# Fitting a minibinder against the LexA repressor

The edge of a β-sheet poses an awkward chemical problem. Its exposed backbone needs hydrogen-bond partners, while the side chains around it mix greasy surfaces with charges that are costly to pull out of water. A 64-residue minibinder faced such a site on the LexA repressor of Halalkalibacterium halodurans.

Target sequence: MSKLSRRQQEILDYIKEEVRAKGYPPSVREIGEAVGLASSSTVHGHLSRLEKKGYIRRDPTKPRAIEVLDLENLASETTEAKATYIPVVGKVTAGLPITAVENVEEYFPLPEQLTANDNTYALRIQGDSMIEAGIFDGDLVIVRQQQTADNGDIIVAMTEEDEATVKRFFREKDYIRLQPENSTMEPIILTTCTILGKVIGVFRTIH

Starting binder: DELVSVEFWSKFNIPGFYTMTLKRYRQPNTPMPRYELVSVREVPEEDLTPDQRRSYELFLRGNR

All structures and binding outcomes here are predictions, with no laboratory measurements behind them.

In the starting model, the binder's first strand ran alongside a target strand, with binder Ser5, Glu7 and Trp9 making backbone hydrogen bonds to target Ile206, Arg204 and Val202. Its second and third strands covered the target around Phe108 and Pro111, and its helix rested near target Ala133. A script chose the swaps, and each trial was compared with the best design so far, called the parent sequence.

## 1. F12W/Y18F

With F12W/Y18F in this binder, predicted binding went up. On the binder's first strand, Trp12 lay against target Lys198 and Ile200, as phenylalanine had. On the second, Phe18 gave up the tyrosine's contact with target Leu114, whose backbone gained a hydrogen bond from binder Asn13. The larger ring at position 12 may have covered its partners better, although this trial alone could not separate the swaps. Both were carried forward.

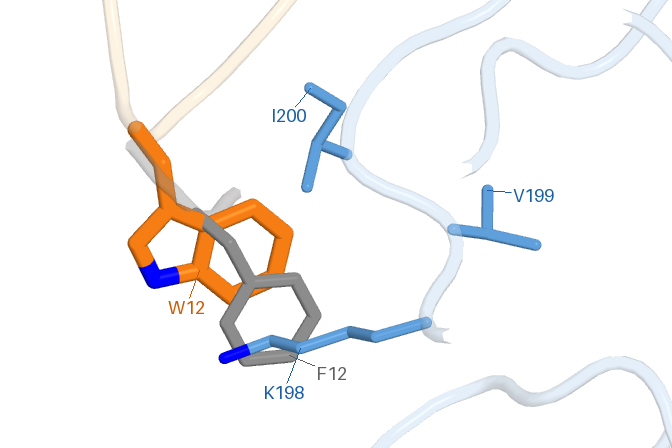
F12W beside target Lys198, Val199 and Ile200, with the old side chain in gray, the new one in orange and target residues in blue. Dashes in these pictures mark polar contacts in a single prediction; the text follows the consensus of the predictions, so the two can differ.

## 2. W9Y/I14A/E45L

The binder bearing W9Y/I14A/E45L was predicted to stick less well than the parent sequence. Its Tyr9 kept the tryptophan's partners and added hydrogen bonds to target Gly134 and Arg204. In the binder's loops, Ala14 no longer reached target Gln113 and Leu114, and position 45 had no lasting contact either way. Lost nonpolar surface may have outweighed the new hydrogen bonds, and the set was dropped.

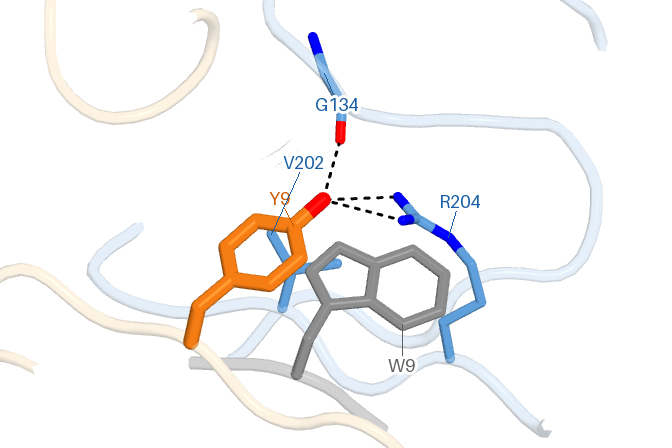
W9Y with target Gly134, Val202 and Arg204.

## 3. E45Q/S55M

Basically, E45Q/S55M pushed predicted binding sharply downward. On the binder's helix, Ser55 had hydrogen-bonded to target Arg204; methionine, lacking a hydroxyl, lay against target Gly134 and Phe136 instead. Binder Gln45 only grazed target Gly23, and the whole pose shifted. Bulk in place of a small polar group is a plausible culprit, though neither swap was tested alone. Both were discarded.

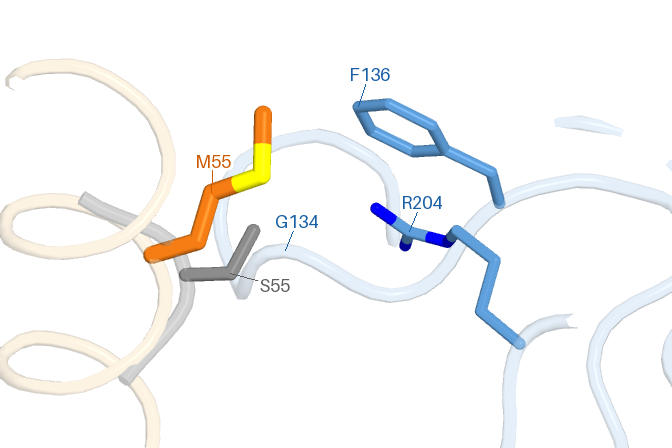
S55M near target Gly134, Phe136 and Arg204, with the old binder laid onto the new pose.

## 4. W12F

The outcome of W12F was a loss of predicted binding. Binder Phe12 still met target Lys198 and Ile200, but with a smaller ring, and binder Lys11 again sat near the like charge of target Arg168. This reversal showed that the model preferred tryptophan in this pose, perhaps for its broader surface, so Trp12 stayed.

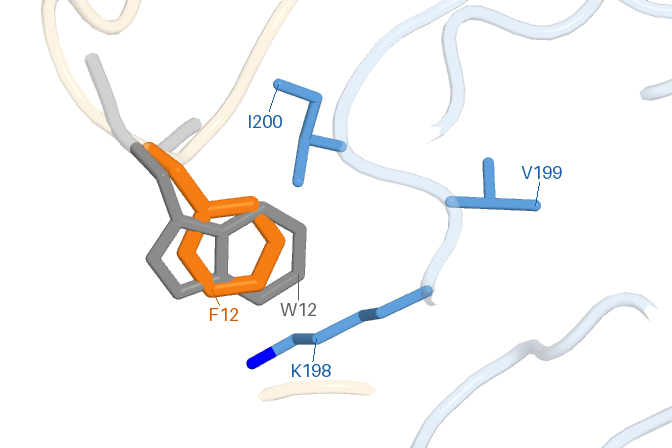
W12F beside target Lys198, Val199 and Ile200.

## 5. S10M

When S10M was made in the first strand, computed binding went down. Binder Ser10 had hydrogen-bonded to the backbone of target Ile200, whereas methionine made nonpolar contact with that residue and target Ile142. Nearby, binder Asn13 and Ile14 lost their holds on target Leu114 and Gln113, respectively. The added packing apparently did not repay those losses, and serine was retained.

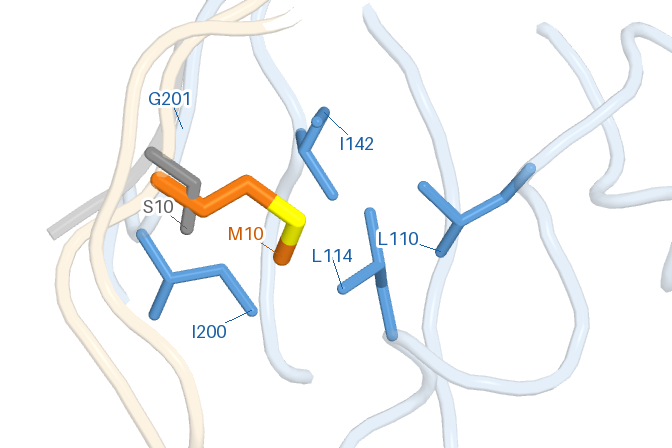
S10M among target Leu110, Leu114, Ile142, Ile200 and Gly201.

## 6. F8K/S10D/K11F

The binder carrying F8K/S10D/K11F was expected to hold the target better than the parent sequence. The pose shifted, and the first strand's pairing slid by three residues. Binder Lys8 and Asp10 now made the backbone bonds to target Ile206 and Arg204, and both leaned on Ile206.

Lys11 had only brushed target Ile200, but binder Phe11 settled against target Pro111, Gln113, Leu114 and Phe203, largely the patch that Phe8 had occupied. Binder Trp9 gained target Phe108, Leu140 and Phe203. The new register probably helped by presenting both rings to hydrophobic surface. The credit belonged to the swaps as a group, and this design became the parent sequence.

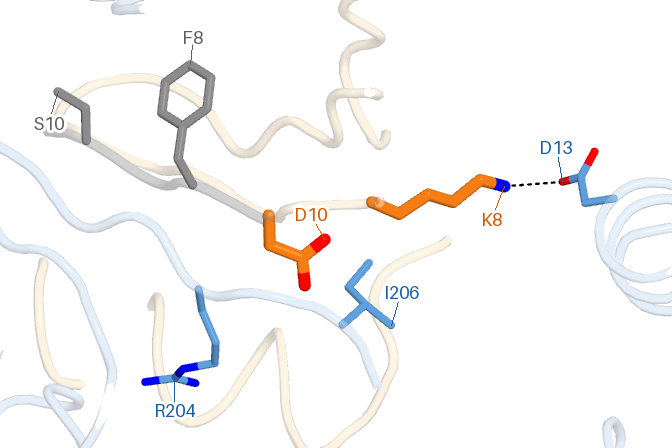
F8K and S10D with target Asp13, Arg204 and Ile206, the old binder laid onto the new pose.

## 7. I14L/T19I

In essence, I14L/T19I nudged predicted binding slightly downward. The binder's loop residue 14 went from no stable contact to skimming target Ile200, while second-strand residue 19 remained at the fringe of target Ile206. Those marginal contacts did not explain the dip, though binder Phe11 also lost target Pro111. Neither swap was kept.

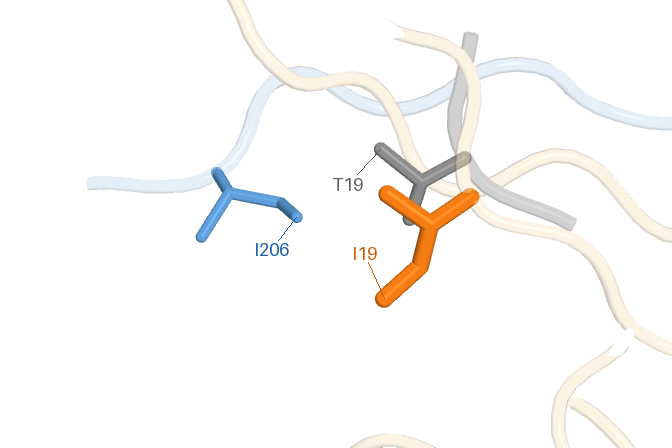
T19I next to target Ile206.

## 8. V40H

The result of V40H was no real change in predicted binding. On the binder's third strand, histidine preserved the valine's contact with target Pro111 and replaced packing against target Gln113 with a hydrogen bond. Such a bond competes with water, which may be why it brought no clear benefit. Val40 remained.

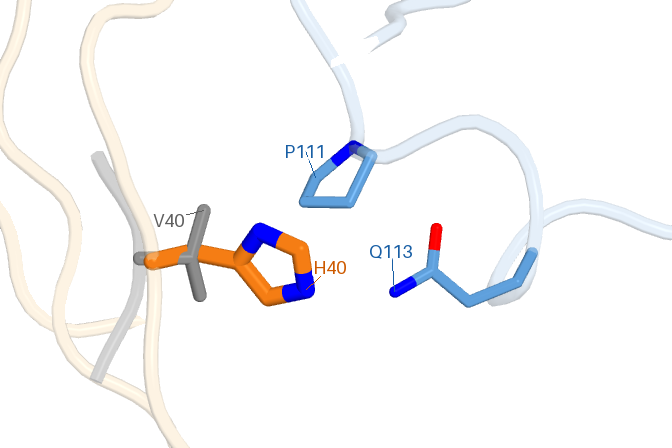
V40H with target Pro111 and Gln113.

## 9. W9L

With W9L in the first strand, modelled binding fell. Leucine still touched target Phe108, Arg204 and Thr205, but missed Leu140 and Phe203, which the tryptophan had reached. Being hydrophobic was apparently not enough at a site suited to the span of an indole ring, so the binder kept Trp9.

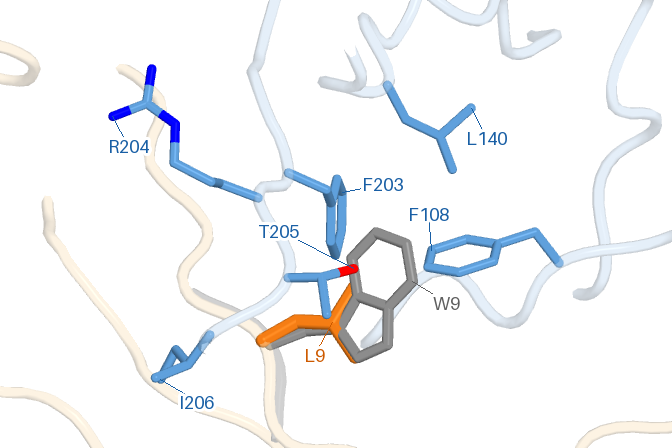
W9L among target Phe108, Leu140, Phe203, Arg204, Thr205 and Ile206.

## 10. W12F

The binder bearing W12F was predicted to stick slightly better than the parent sequence. The same swap had hurt in trial 4, but the strand had since moved, giving binder position 12 new neighbors. Either ring now lay against target Val202 and Arg204, with a backbone bond to Val202.

The small gain may have come from next door, where binder Phe11 traded target Pro111 for Leu110 and Ile142. Phe12 was carried forward, a reminder that a position's preferences depend on the pose.

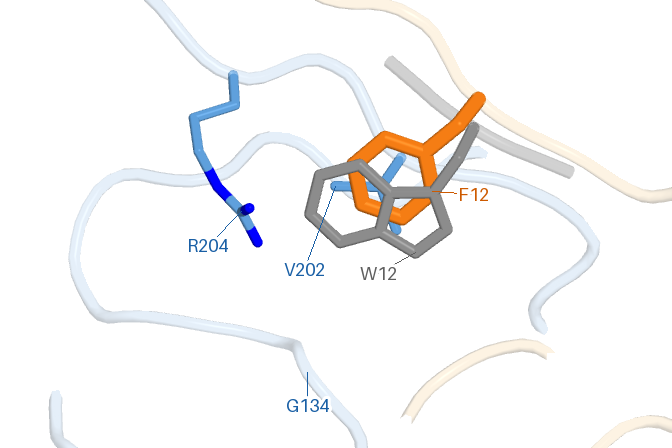
W12F beside target Gly134, Val202 and Arg204.

## 11. F12W/I14L/R61K

Basically, F12W/I14L/R61K moved predicted binding neither up nor down. Binder Trp12 kept the same target partners, Leu14 stayed at the margin of target Ile200, and helix position 61 remained off the interface. Binder Phe11 switched back from target Leu110 and Ile142 to Pro111. Any preference between the rings at position 12 therefore looked weak in this pose, although the other swaps could have masked it. The parent sequence stood.

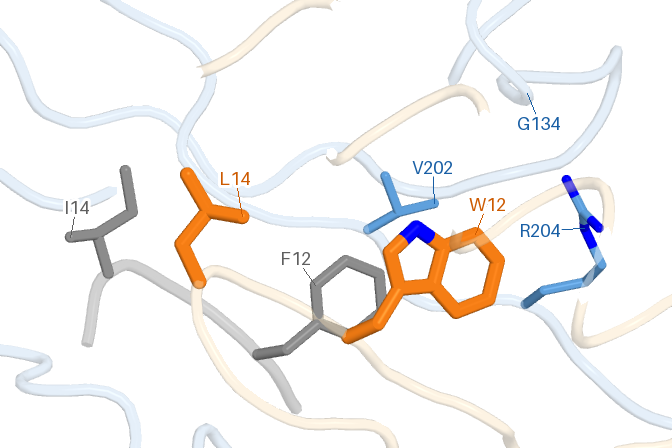
F12W and I14L with target Gly134, Val202 and Arg204.

## 12. D10G

The outcome of D10G was a large loss of predicted binding. Glycine preserved the backbone bond to target Arg204 but had no side chain to lay against target Ile206. Binder Phe11 also lost target Leu110 and Ile142, and binder Phe12 lost Arg204. Glycine is flexible and generally a poor strand former, so it may have loosened the stretch carrying the aromatic residues. Asp10 stayed.

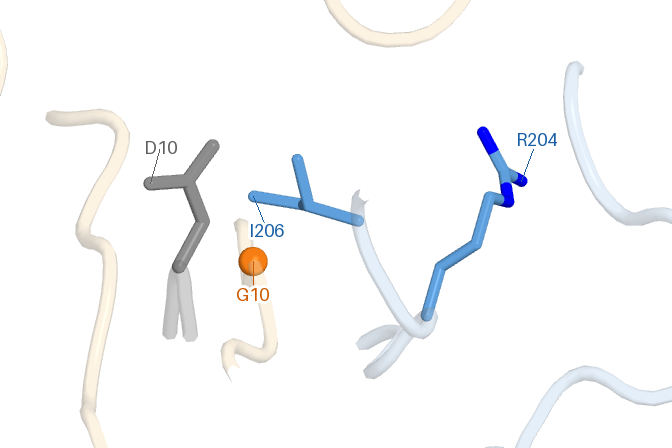
D10G beside target Arg204 and Ile206.

## 13. F18Y

When F18Y restored the starting residue on the second strand, computed binding stayed put. The ring exchanged target Leu114 for Gln113, suggesting that this spot could accommodate an aromatic side chain with or without a hydroxyl. The parent sequence kept Phe18.

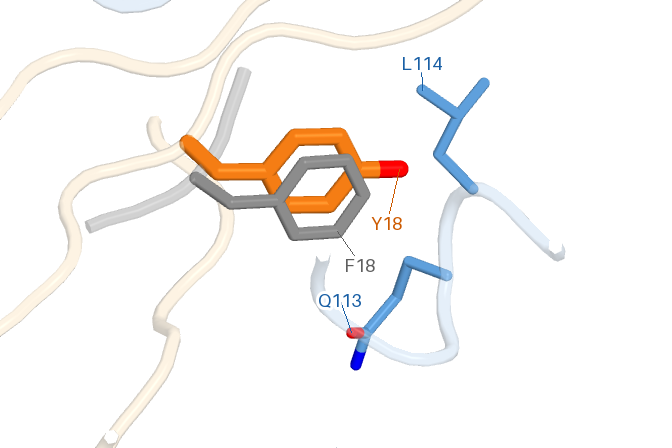
F18Y with target Gln113 and Leu114.

## 14. K23M/Y35I

The binder with K23M/Y35I was predicted to stick about as well as the parent sequence. On its second strand, Met23 gave up the lysine's hydrogen bonds to the backbone of target Ala75 and Glu77, and rested against Leu71 and Ala75. On its third, Ile35 kept the backbone bond to target Tyr85 and contact with Phe108 and Pro109, while adding Glu106. The pose shifted, and new packing may have offset the lost bonds. The swaps were not adopted.

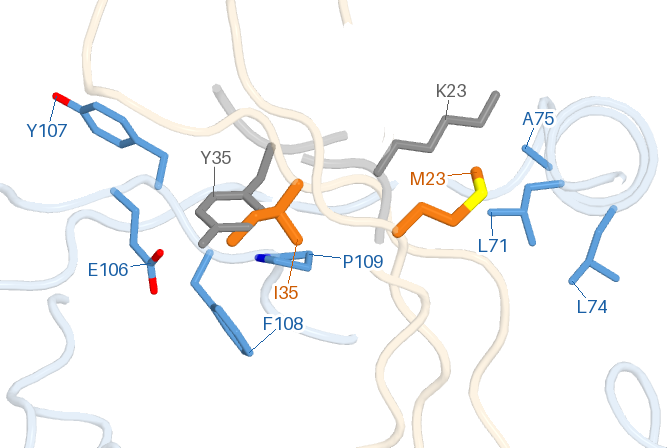
Y35I and K23M among target Leu71, Leu74, Ala75, Glu106, Tyr107, Phe108 and Pro109.

## 15. F18V/K23I/S39M

In short, F18V/K23I/S39M pushed predicted binding downward. Binder Val18 no longer reached target Leu114, and Ile23 exchanged the lysine's hydrogen bonds for contact with target Leu71. Third-strand position 39 merely grazed the target, at Ala81 before and Leu74 after. Since losing the lysine had been tolerated in trial 14, the missing ring at position 18 was a reasonable but unproven suspect. The set was dropped.

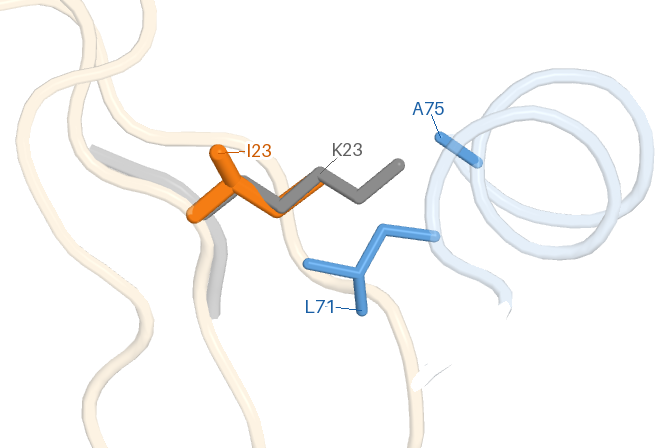
K23I near target Leu71 and Ala75, with the old binder laid onto the new pose.

## What this target wants from a binder

The best design came from trial 10 and was predicted to bind far better than the start. It carried F8K/S10D/K11F/Y18F, with position 12 back at its original phenylalanine.

Final binder: DELVSVEKWDFFNIPGFFTMTLKRYRQPNTPMPRYELVSVREVPEEDLTPDQRRSYELFLRGNR

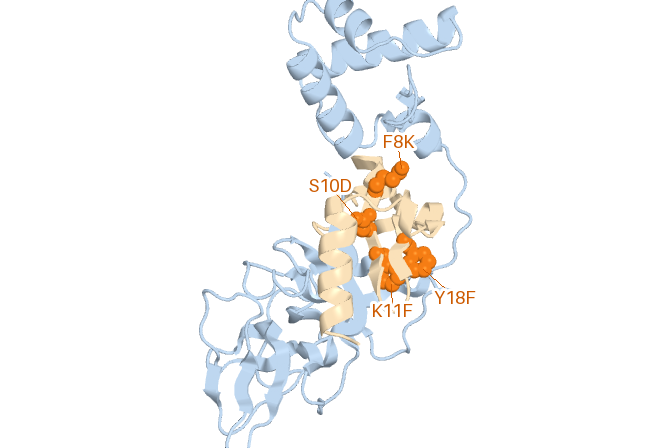
The whole final complex, with the target in pale blue, the binder in pale orange and side chains that differ from the start as orange spheres.

The predictions favored a binder strand whose positions 8, 10 and 12 paired with the backbone of target Ile206, Arg204 and Val202. Between them belonged large aromatic side chains: Trp9 reaching target Phe108, Leu140 and Phe203, and Phe11 against target Leu110, Leu114, Ile142 and Phe203. On the strand's other face, Lys8 and Asp10 supplied polar side chains that could rest on target Ile206, and position 12 took a ring, with phenylalanine slightly preferred.

Around that strand, binder Met20, Leu22, Tyr35 and Leu37 covered the hydrophobic stretch from target Phe108 to Pro111. The helix placed Leu58 and Phe59 by target Ala133, and the small, polar Ser55 within hydrogen-bonding reach of target Arg204. Binder position 18 accepted phenylalanine or tyrosine, and position 40 valine or histidine.

The models argued most directly against glycine at binder position 10 and against shrinking Trp9 to leucine. With less certainty, because those swaps came with others, they also discouraged a bulky nonpolar residue at position 55 and removal of the ring at position 18.